Nanobody substitutions against an Acetivibrio thermocellus fibronectin type III domain protein

The starting design was a nanobody modelled as lying side-on against the strands of a fibronectin type III domain protein from Acetivibrio thermocellus. All structures and binding outcomes described here were computed, and none came from an experiment.

Target sequence: MTFDVPSFFPYRIQQVYAEKEQIDSGESVAESVYKKIETYDDIPVDIEPPKPPANLQLISKTSSTVSMSWSPAEDNTGVSYYNIYNGSSVVQAVYGENTSCTVSGLLPFTQYSFTVRAVDESGNVSAPSNTLVVTTLRESIRVNSNMALFEDKIYQDLYLESGSLNLNGYNLTIEGNLIHSGGTLNINGGKLIVKGDYRIQKESVNAQGQVTYSGSDGYLYMRRRMIMFAWKGIL

Starting binder sequence: QVQLAESGGGLVQPGGSLRLSCSASGGLSLRNYAGWYRQAPGKQRELVASIHSVKRVHTNYADSVKGRFTISRDNVEKRVYLEMNNLKPEDTAVYYCNAHQGSGSYWGQGTQVTVSS

This is the structural model for those sequences.
């Protein structure tokens, strides 16, 4: 094993360094060499890791993101950054002044087990925080042109804005809300299951030509298992 | 306008090598933190290598790439590189550059690396 000595070290400490050839064999040997290798720099090497971050908590989530926060790690020399782990993999890093993070690029409807570790200015890594177990939301879908299903589908929310959505004999499950502001929904032998609200909203155009949504929620009376309706309100 | 741009991806045979480059523009510096992440289809994005400047420059590598990949940064801290050697099919992914400035985290568009089996 070899132990690298930075090139700025004075020549006279090379004799002590030559006795330390097995760095990976023992941390105590490395500490002895460091104590004998005095530098002319004023910055000592700190090998004490920070305390682990605490209270890793969920703030919010989407189908592709998880936002979380934690209590700062305690450290005598300060935290340089935090690494966010899923399992053994670092998925994001956060500069040490921050104690919150949004992890992005996640798969929908997928369980993740996050921990956070602090890294101090000397590169020492803390033990992990508590584990935050979270499942991302399912994707939502927005329909604004003609569309037909080719298989059963499950979405978080459905925004039906224009065009025709044809279930084409398949089942469509909405775990959350269906917001029906325009277009038509054609069941065509399929099943529509909405576990949240089915809301029928009117579109309006303000003085600037912008589309806005207003009005009261309405009810569409639906039969179990087979839902057939057409809504043709173009506002 | 702050931007990161990756280049150097491509198709390579197993055992081959690639060098990725990331350039920072628009006042963005790679001094404090620069990282390479990767994401394969159907998998989460994961850290591959990072270079961080505190009192000393130090680097961190994912276990799966230690000894095969090397991260480095140019002396004006506007480019970061990933030298990838002995590439394996498991290294196939889109590789992203990441930097931090202030409270902001910035990502590049990604560059595809494909290692044929």
């Amino acid at each position: 094993m070899t132990f690298d000595v930075p090139s700025f070290f004075p020549y006279r400490i090379q004799q002590v360094y030559a006795e330390k050839e097995q760095i990976d064999s023992g941390e105590s040997v490395a500490e002895s060499v460091y104590k004998k290798i005095e530098t002319y720099d004023d910055i000592p090497v700190d090998i004490e890791p920070p305390k682990p971050p605490a209270n890793l908590q969920l703030i919010s989530k989407t189908s592709s993101t998880v936002s979380m926060s934690w209590s700062p790690a305690e450290d005598n020399t300060g935290v340089s950054y935090y690494n966010i782990y899923n399992g053994s993999s670092v998925v994001q890093a956060v500069y040490g002044e921050n104690t919150s993070c949004t992890v992005s690029g996640l798969l929908p409807f997928t369980q993740y087990s996050f921990t956070v570790r602090a890294v101090d200015e000397s590169g020492n890594v803390s033990a992990p925080s508590n584990t935050l177990v979270v499942t991302t939301l399912r994707e939502s879908i927005r329909v604004n042109s003609n569309m037909a299903l080719f298989e059963d589908k499950i979405y978080q929310d459905l925004y039906l804005e224009s065009g025709s959505l044809n279930l084409n004999g398949y089942n469509l499950t909405i775990e959350g809300n269906l917001i029906h502001s325009g277009g038509t929904l054609n069941i065509n032998g399929g099943k529509l299951i909405v576990k949240g609200d089915y809301r029928i909203q009117k579109e309006s155009v303000n003085a600037q030509g912008q589309v806005t949504y207003s009005g009261s929620d309405g009810y569409l009376y639906m039969r179990r298992r087979m839902i057939m309706f057409a809504w043709k309100g173009i506002l | 306008q702050v931007q990161l741009a990756e280049s150097g991806g491509g198709l390579v045979q197993p055992g081959g090598s690639l060098r990725l480059s990331c350039s920072a523009s628009g006042g963005l510096s790679l001094r404090n933190y620069a990282g390479w992440y990767r994401q394969a289809p159907g998998k989460q994005r994961e850290l591959v290598a990072s270079i961080h400047s505190v009192k000393r420059v130090h680097t961190n590598y994912a276990d799966s790439v230690k000894g095969r990949f090397t991260i480095s940064r140019d002396n004006v801290e506007k480019r970061v590189y990933l030298e990838m050697n002995n590439l394996k099919p498991e290294d196939t992914a889109v590789y992203y550059c990441n930097a931090h400035q202030g409270s902001g985290s910035y990502w590049g568009q990604g560059t595809q690396v494909t290692v044929s089996s």

Numbering runs sequentially along each chain, without an antibody scheme. The binder's framework supplied much of the interface: Leu47 paired backbone to backbone with target Val90, Tyr37 hydrogen-bonded to the backbone of target Ala93, and Gln39, Gln44, Arg45 and Glu46 added further hydrogen bonds. Tyr33 in CDR1 and His100 in CDR3 also met target Ala93. In CDR2, His52 lay against target Tyr81, while Val54, Lys55 and His58 reached the target loop containing Glu121 and Gly123.

The first variant, R56G with H58Y in CDR2, left predicted binding about the same. Position 56 had no stable contact as arginine or glycine. Tyr58 kept the histidine's contact with target Gly123 and added Ser122, and the pose shifted, with binder Tyr33 gaining target Tyr81. The extra contact brought no net benefit, so the starting design remained the parent sequence.

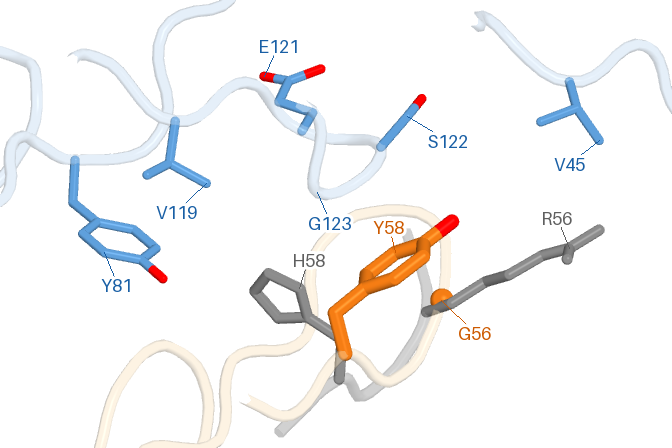
H58Y and R56G near target Tyr81, Glu121, Ser122 and Gly123, with old side chains in gray, new ones in orange and target residues in blue. These views use one predicted model apiece and draw its polar contacts as dashes; the text goes by what most predictions agree on, which may be fewer bonds.

H52K with G102L was predicted to impair binding severely. In the parent sequence, His52 rested on target Tyr81 and Gly102 in CDR3 grazed target Tyr95, but the variant could not be placed reliably. A flexible, charged lysine may be a poor replacement for a ring beside Tyr81, although the leucine could also have been responsible.

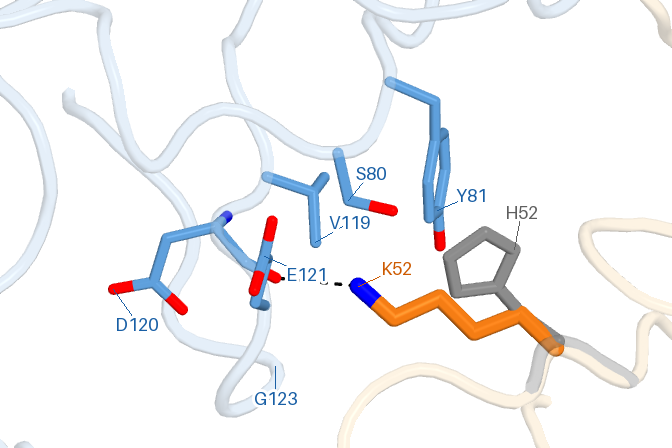
H52K beside target Ser80, Tyr81 and Glu121.

Combining Y33F in CDR1 with R56I in CDR2 made little difference by the score. Phe33 lay on target Ala93 as the tyrosine had, and Ile56 brushed target Glu121 where the arginine had held no lasting contact. Although the pose moved, the Tyr33 hydroxyl appeared dispensable in this setting. Neither substitution was kept.

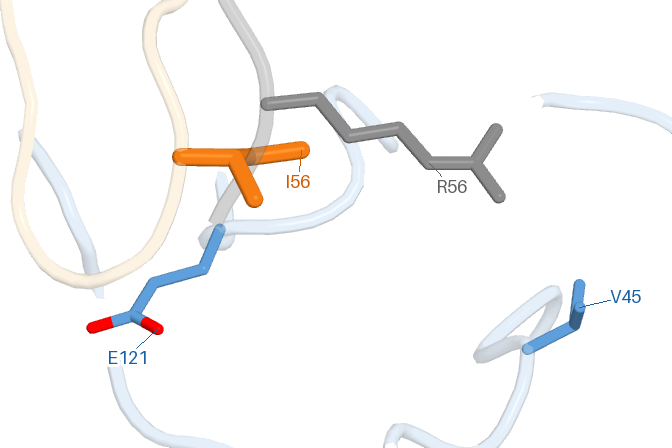
R56I with target Val45 and Glu121.

With R31K in CDR1 and S105N in CDR3, the modelled interface improved. Position 31 had no regular partner on the target before or after, while Asn105, longer than the serine, just reached target Gln92. So faint a contact does not explain the gain, and neither substitution can take the credit alone. Both entered the parent sequence.

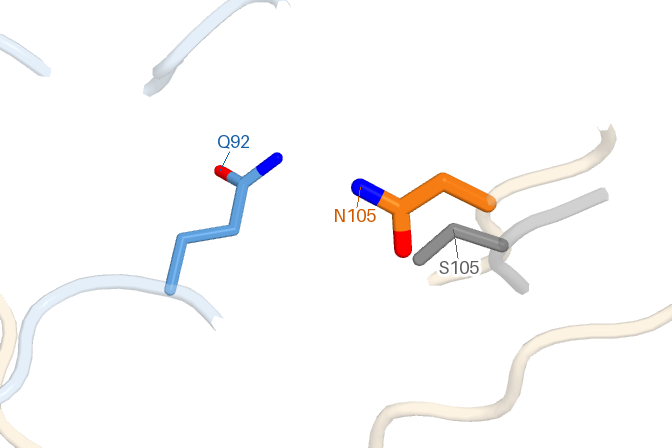
S105N next to target Gln92.

The CDR2 pair H52Y and H58Y was far inferior by the score. Both histidines leaned on target Tyr81 in the parent sequence, and with tyrosines in their place no dependable binding pose emerged. Two larger rings may have crowded the same target side chain, since H58Y had been tolerated earlier with His52 still present.

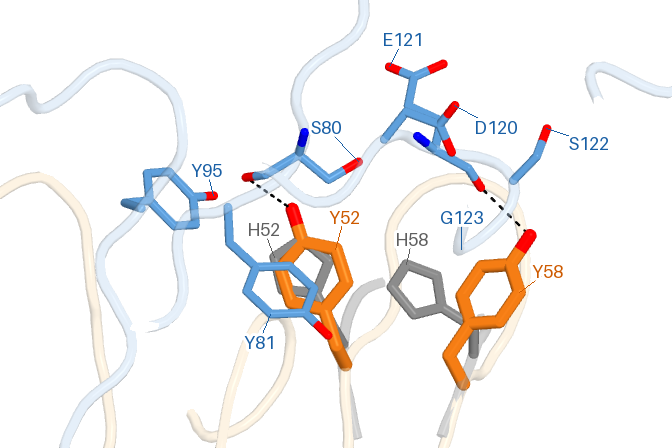
H52Y and H58Y around target Ser80, Tyr81 and Gly123.

N32T in CDR1 together with N105K in CDR3 was predicted to diminish binding greatly. Asn32 had lain against target Tyr95 and Asn105 had skimmed target Gln92, whereas the variant's position on the target was uncertain. Either the branched threonine or the long, positive lysine might have fitted poorly where a small neutral amide had been.

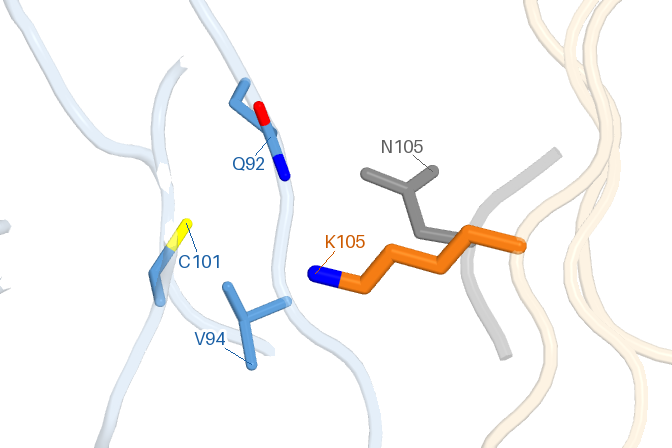
N105K near target Gln92, Val94 and Cys101.

On its own, N105D was inferior by the score. This was despite Asp105 forming a hydrogen bond to target Gln92, which the asparagine had only touched lightly. The two side chains are nearly the same size, so the cost of partly removing a charged carboxylate from water may have outweighed the new bond. Asn105 stayed.

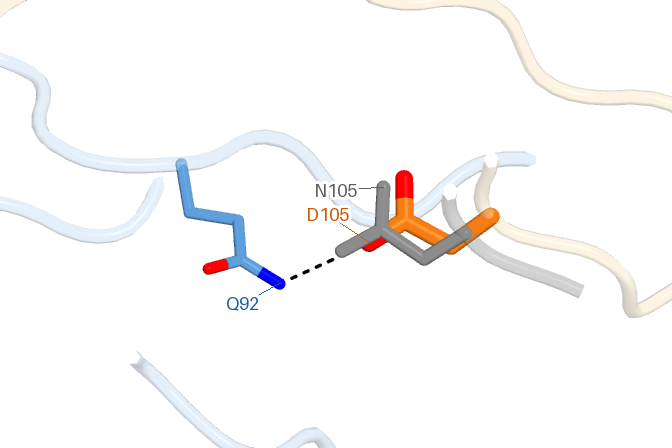
N105D beside target Gln92.

The modelled interface deteriorated sharply with H52N and H58D. The two CDR2 rings that had covered target Tyr81 gave way to short polar groups, and the binder no longer had a well-defined placement. Asparagine and aspartate can hydrogen-bond but offer little surface to an aromatic ring, which suggests that packing mattered here, though the added charge may also have hurt.

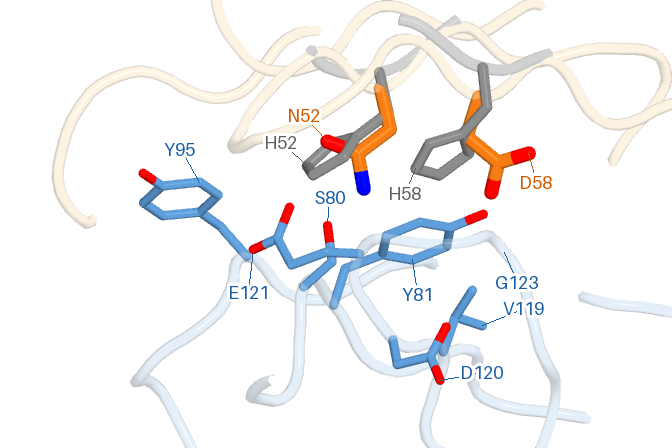
H52N and H58D, with the variant laid onto the earlier design's pose, near target Tyr81, Glu121 and Gly123.

N32D with H52Y was about level with the parent sequence by the score. At position 32, packing against target Tyr95 became a hydrogen bond. Tyr52 kept the contact with target Tyr81 and also touched and hydrogen-bonded to Ser80, while binder His100 gained packing against target Ala93. Tyrosine could therefore be accommodated at 52, and its earlier result probably depended on the accompanying substitution. The pair was not adopted.

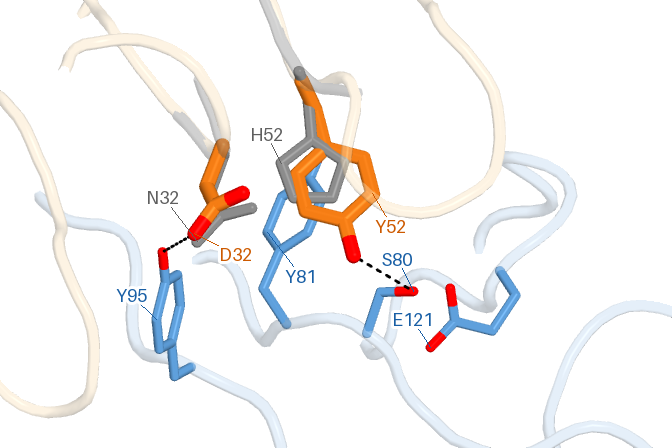
H52Y and N32D, with the old binder laid onto the new pose, beside target Ser80, Tyr81 and Tyr95.

Introducing N32F in CDR1 and V54Y in CDR2 was predicted to impair binding heavily. Asn32 had sat against target Tyr95, and Val54 had made glancing contact with target Ser80 and Glu121. The variant gave no trustworthy pose, perhaps because one or both sites lacked room for an aromatic ring.

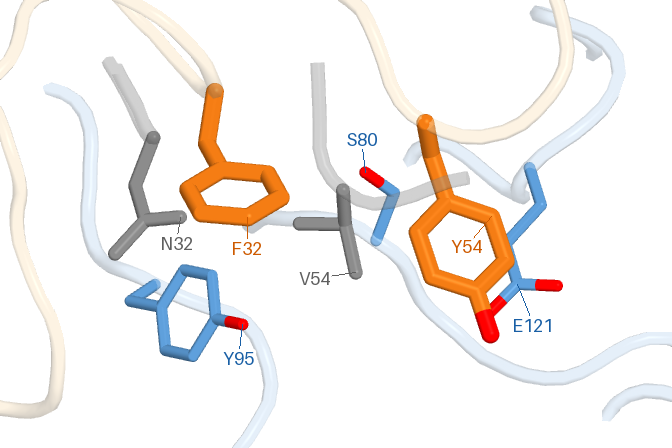
V54Y and N32F with target Ser80, Tyr95 and Glu121.

H52L with K55Y, both in CDR2, was also much inferior by the score. It replaced the ring on target Tyr81 and the lysine alongside target Glu121, and the resulting complex was too uncertain to interpret. Losing a flat packing surface, losing a positive charge near the glutamate, or both could account for this.

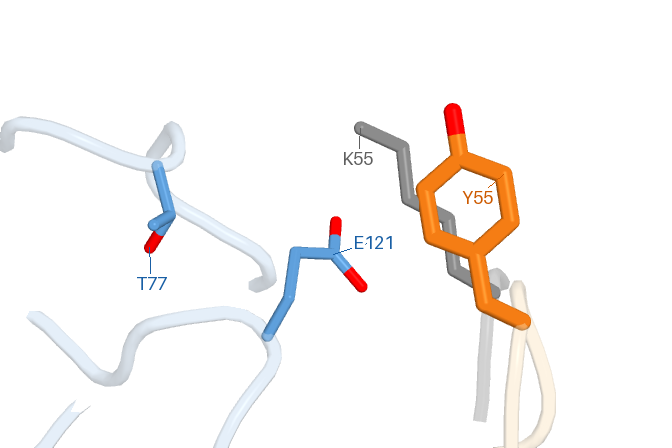
K55Y, with the variant laid onto the earlier design's pose, near target Thr77 and Glu121.

H52F in CDR2 with H100N in CDR3 was predicted to boost binding. Phe52 stayed on target Tyr81 and extended to Gly123, which binder His58 now contacted too. Asn100 preserved the histidine's hydrogen bond to the target Ala93 backbone and its packing on Tyr95, adding a bond to the Tyr95 backbone and contact with Val94. A nonpolar ring plausibly suited Tyr81, and a compact amide the exposed strand backbone, but their contributions were not separated. Both were carried forward.

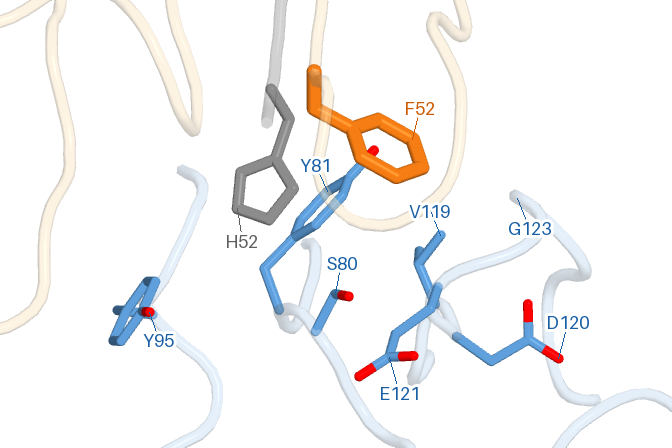
H52F among target Ser80, Tyr81, Tyr95 and Gly123.

The single CDR3 substitution G102M improved the modelled interface. Glycine had scarcely reached target Tyr95, whereas methionine lay against both Tyr95 and Glu97, and binder Asn105 settled against target Gln92. The long, flexible side chain probably covered surface that glycine had left unused. Met102 joined the parent sequence.

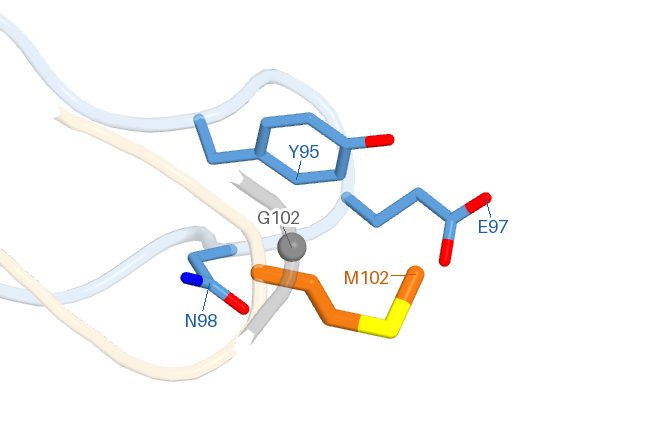
G102M alongside target Tyr95, Glu97 and Asn98.

N100V with M102K, both in CDR3, was superior by the score. Val100 gave up the asparagine's hydrogen bonds to the target backbone and packed along Ala93, Val94 and Tyr95. Lys102 retained the methionine's contact with target Tyr95 and formed a salt bridge with Glu97, a natural pairing for a hydrocarbon chain with a positive tip. Elsewhere, binder Val54 lost target Glu121, and binder His58 lost its packing and hydrogen bond with target Ser122. The CDR3 changes together apparently outweighed these losses, and the variant became the parent sequence.

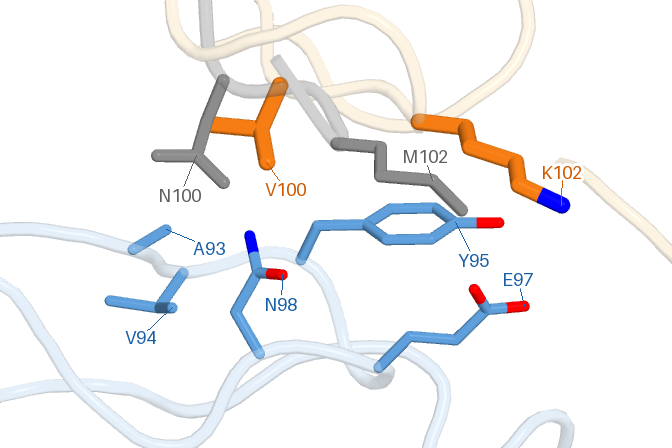
N100V and M102K with target Ala93, Val94, Tyr95 and Glu97.

F52H with R56A left predicted binding essentially unchanged. Phe52 had rested on target Ser80 and Tyr81, and the restored histidine kept Tyr81 while hydrogen-bonding to Ser80. Ala56 lost the contacts that the arginine had by then made with target Ser7 and Ser122, and binder Val54 regained target Glu121. These changes may have been minor or may have offset each other, and the parent sequence was retained.

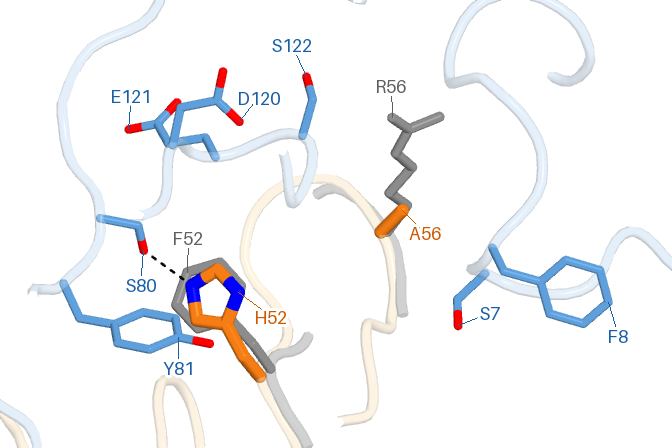
F52H and R56A near target Ser7, Ser80, Tyr81 and Ser122.

The best design overall was thus the one produced by N100V and M102K. It differed from the start by R31K, H52F, H100V, G102K and S105N, was far superior to it by the score, and had a confidently predicted interface.

Final binder sequence: QVQLAESGGGLVQPGGSLRLSCSASGGLSLKNYAGWYRQAPGKQRELVASIFSVKRVHTNYADSVKGRFTISRDNVEKRVYLEMNNLKPEDTAVYYCNAVQKSGNYWGQGTQVTVSS

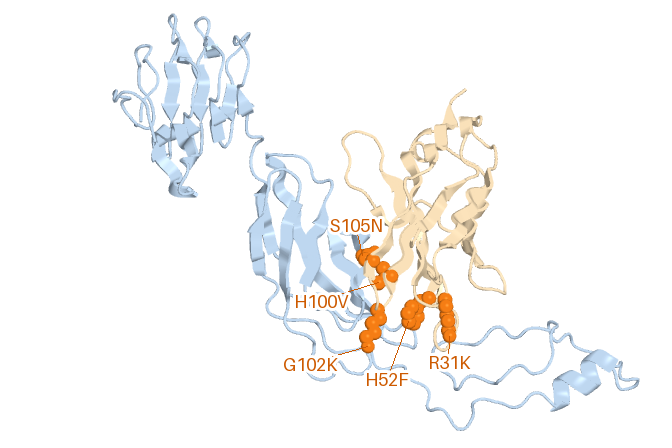
The whole final complex, with the target in pale blue, the binder in pale orange and side chains that differ from the start as orange spheres.

The predictions favored a binder anchored along target Val90 to Tyr95. Framework Tyr37, Gln44 and Leu47 hydrogen-bonded to target Ala93, Asn86 and Val90 in both the starting and final models, though they were never varied. In CDR3, the preferred combination was a compact valine at 100 against the strand, a long side chain at 102 spanning target Tyr95 and Glu97, with lysine able to pair with the acid, and a neutral asparagine at 105, which ended up bonded to the target Ala93 backbone.

Around target Tyr81, the models favored rings at binder positions 33, 52 and 58, with Lys55 nearby forming a salt bridge to target Glu121. Histidine, phenylalanine and tyrosine were each accommodated at 52 in some setting, while every variant without a ring there fared far worse, always alongside a second substitution. The predictions also argued against tyrosines at both 52 and 58, aromatic bulk at both 32 and 54, and a charge at 105, where even an added hydrogen bond came with weaker predicted binding.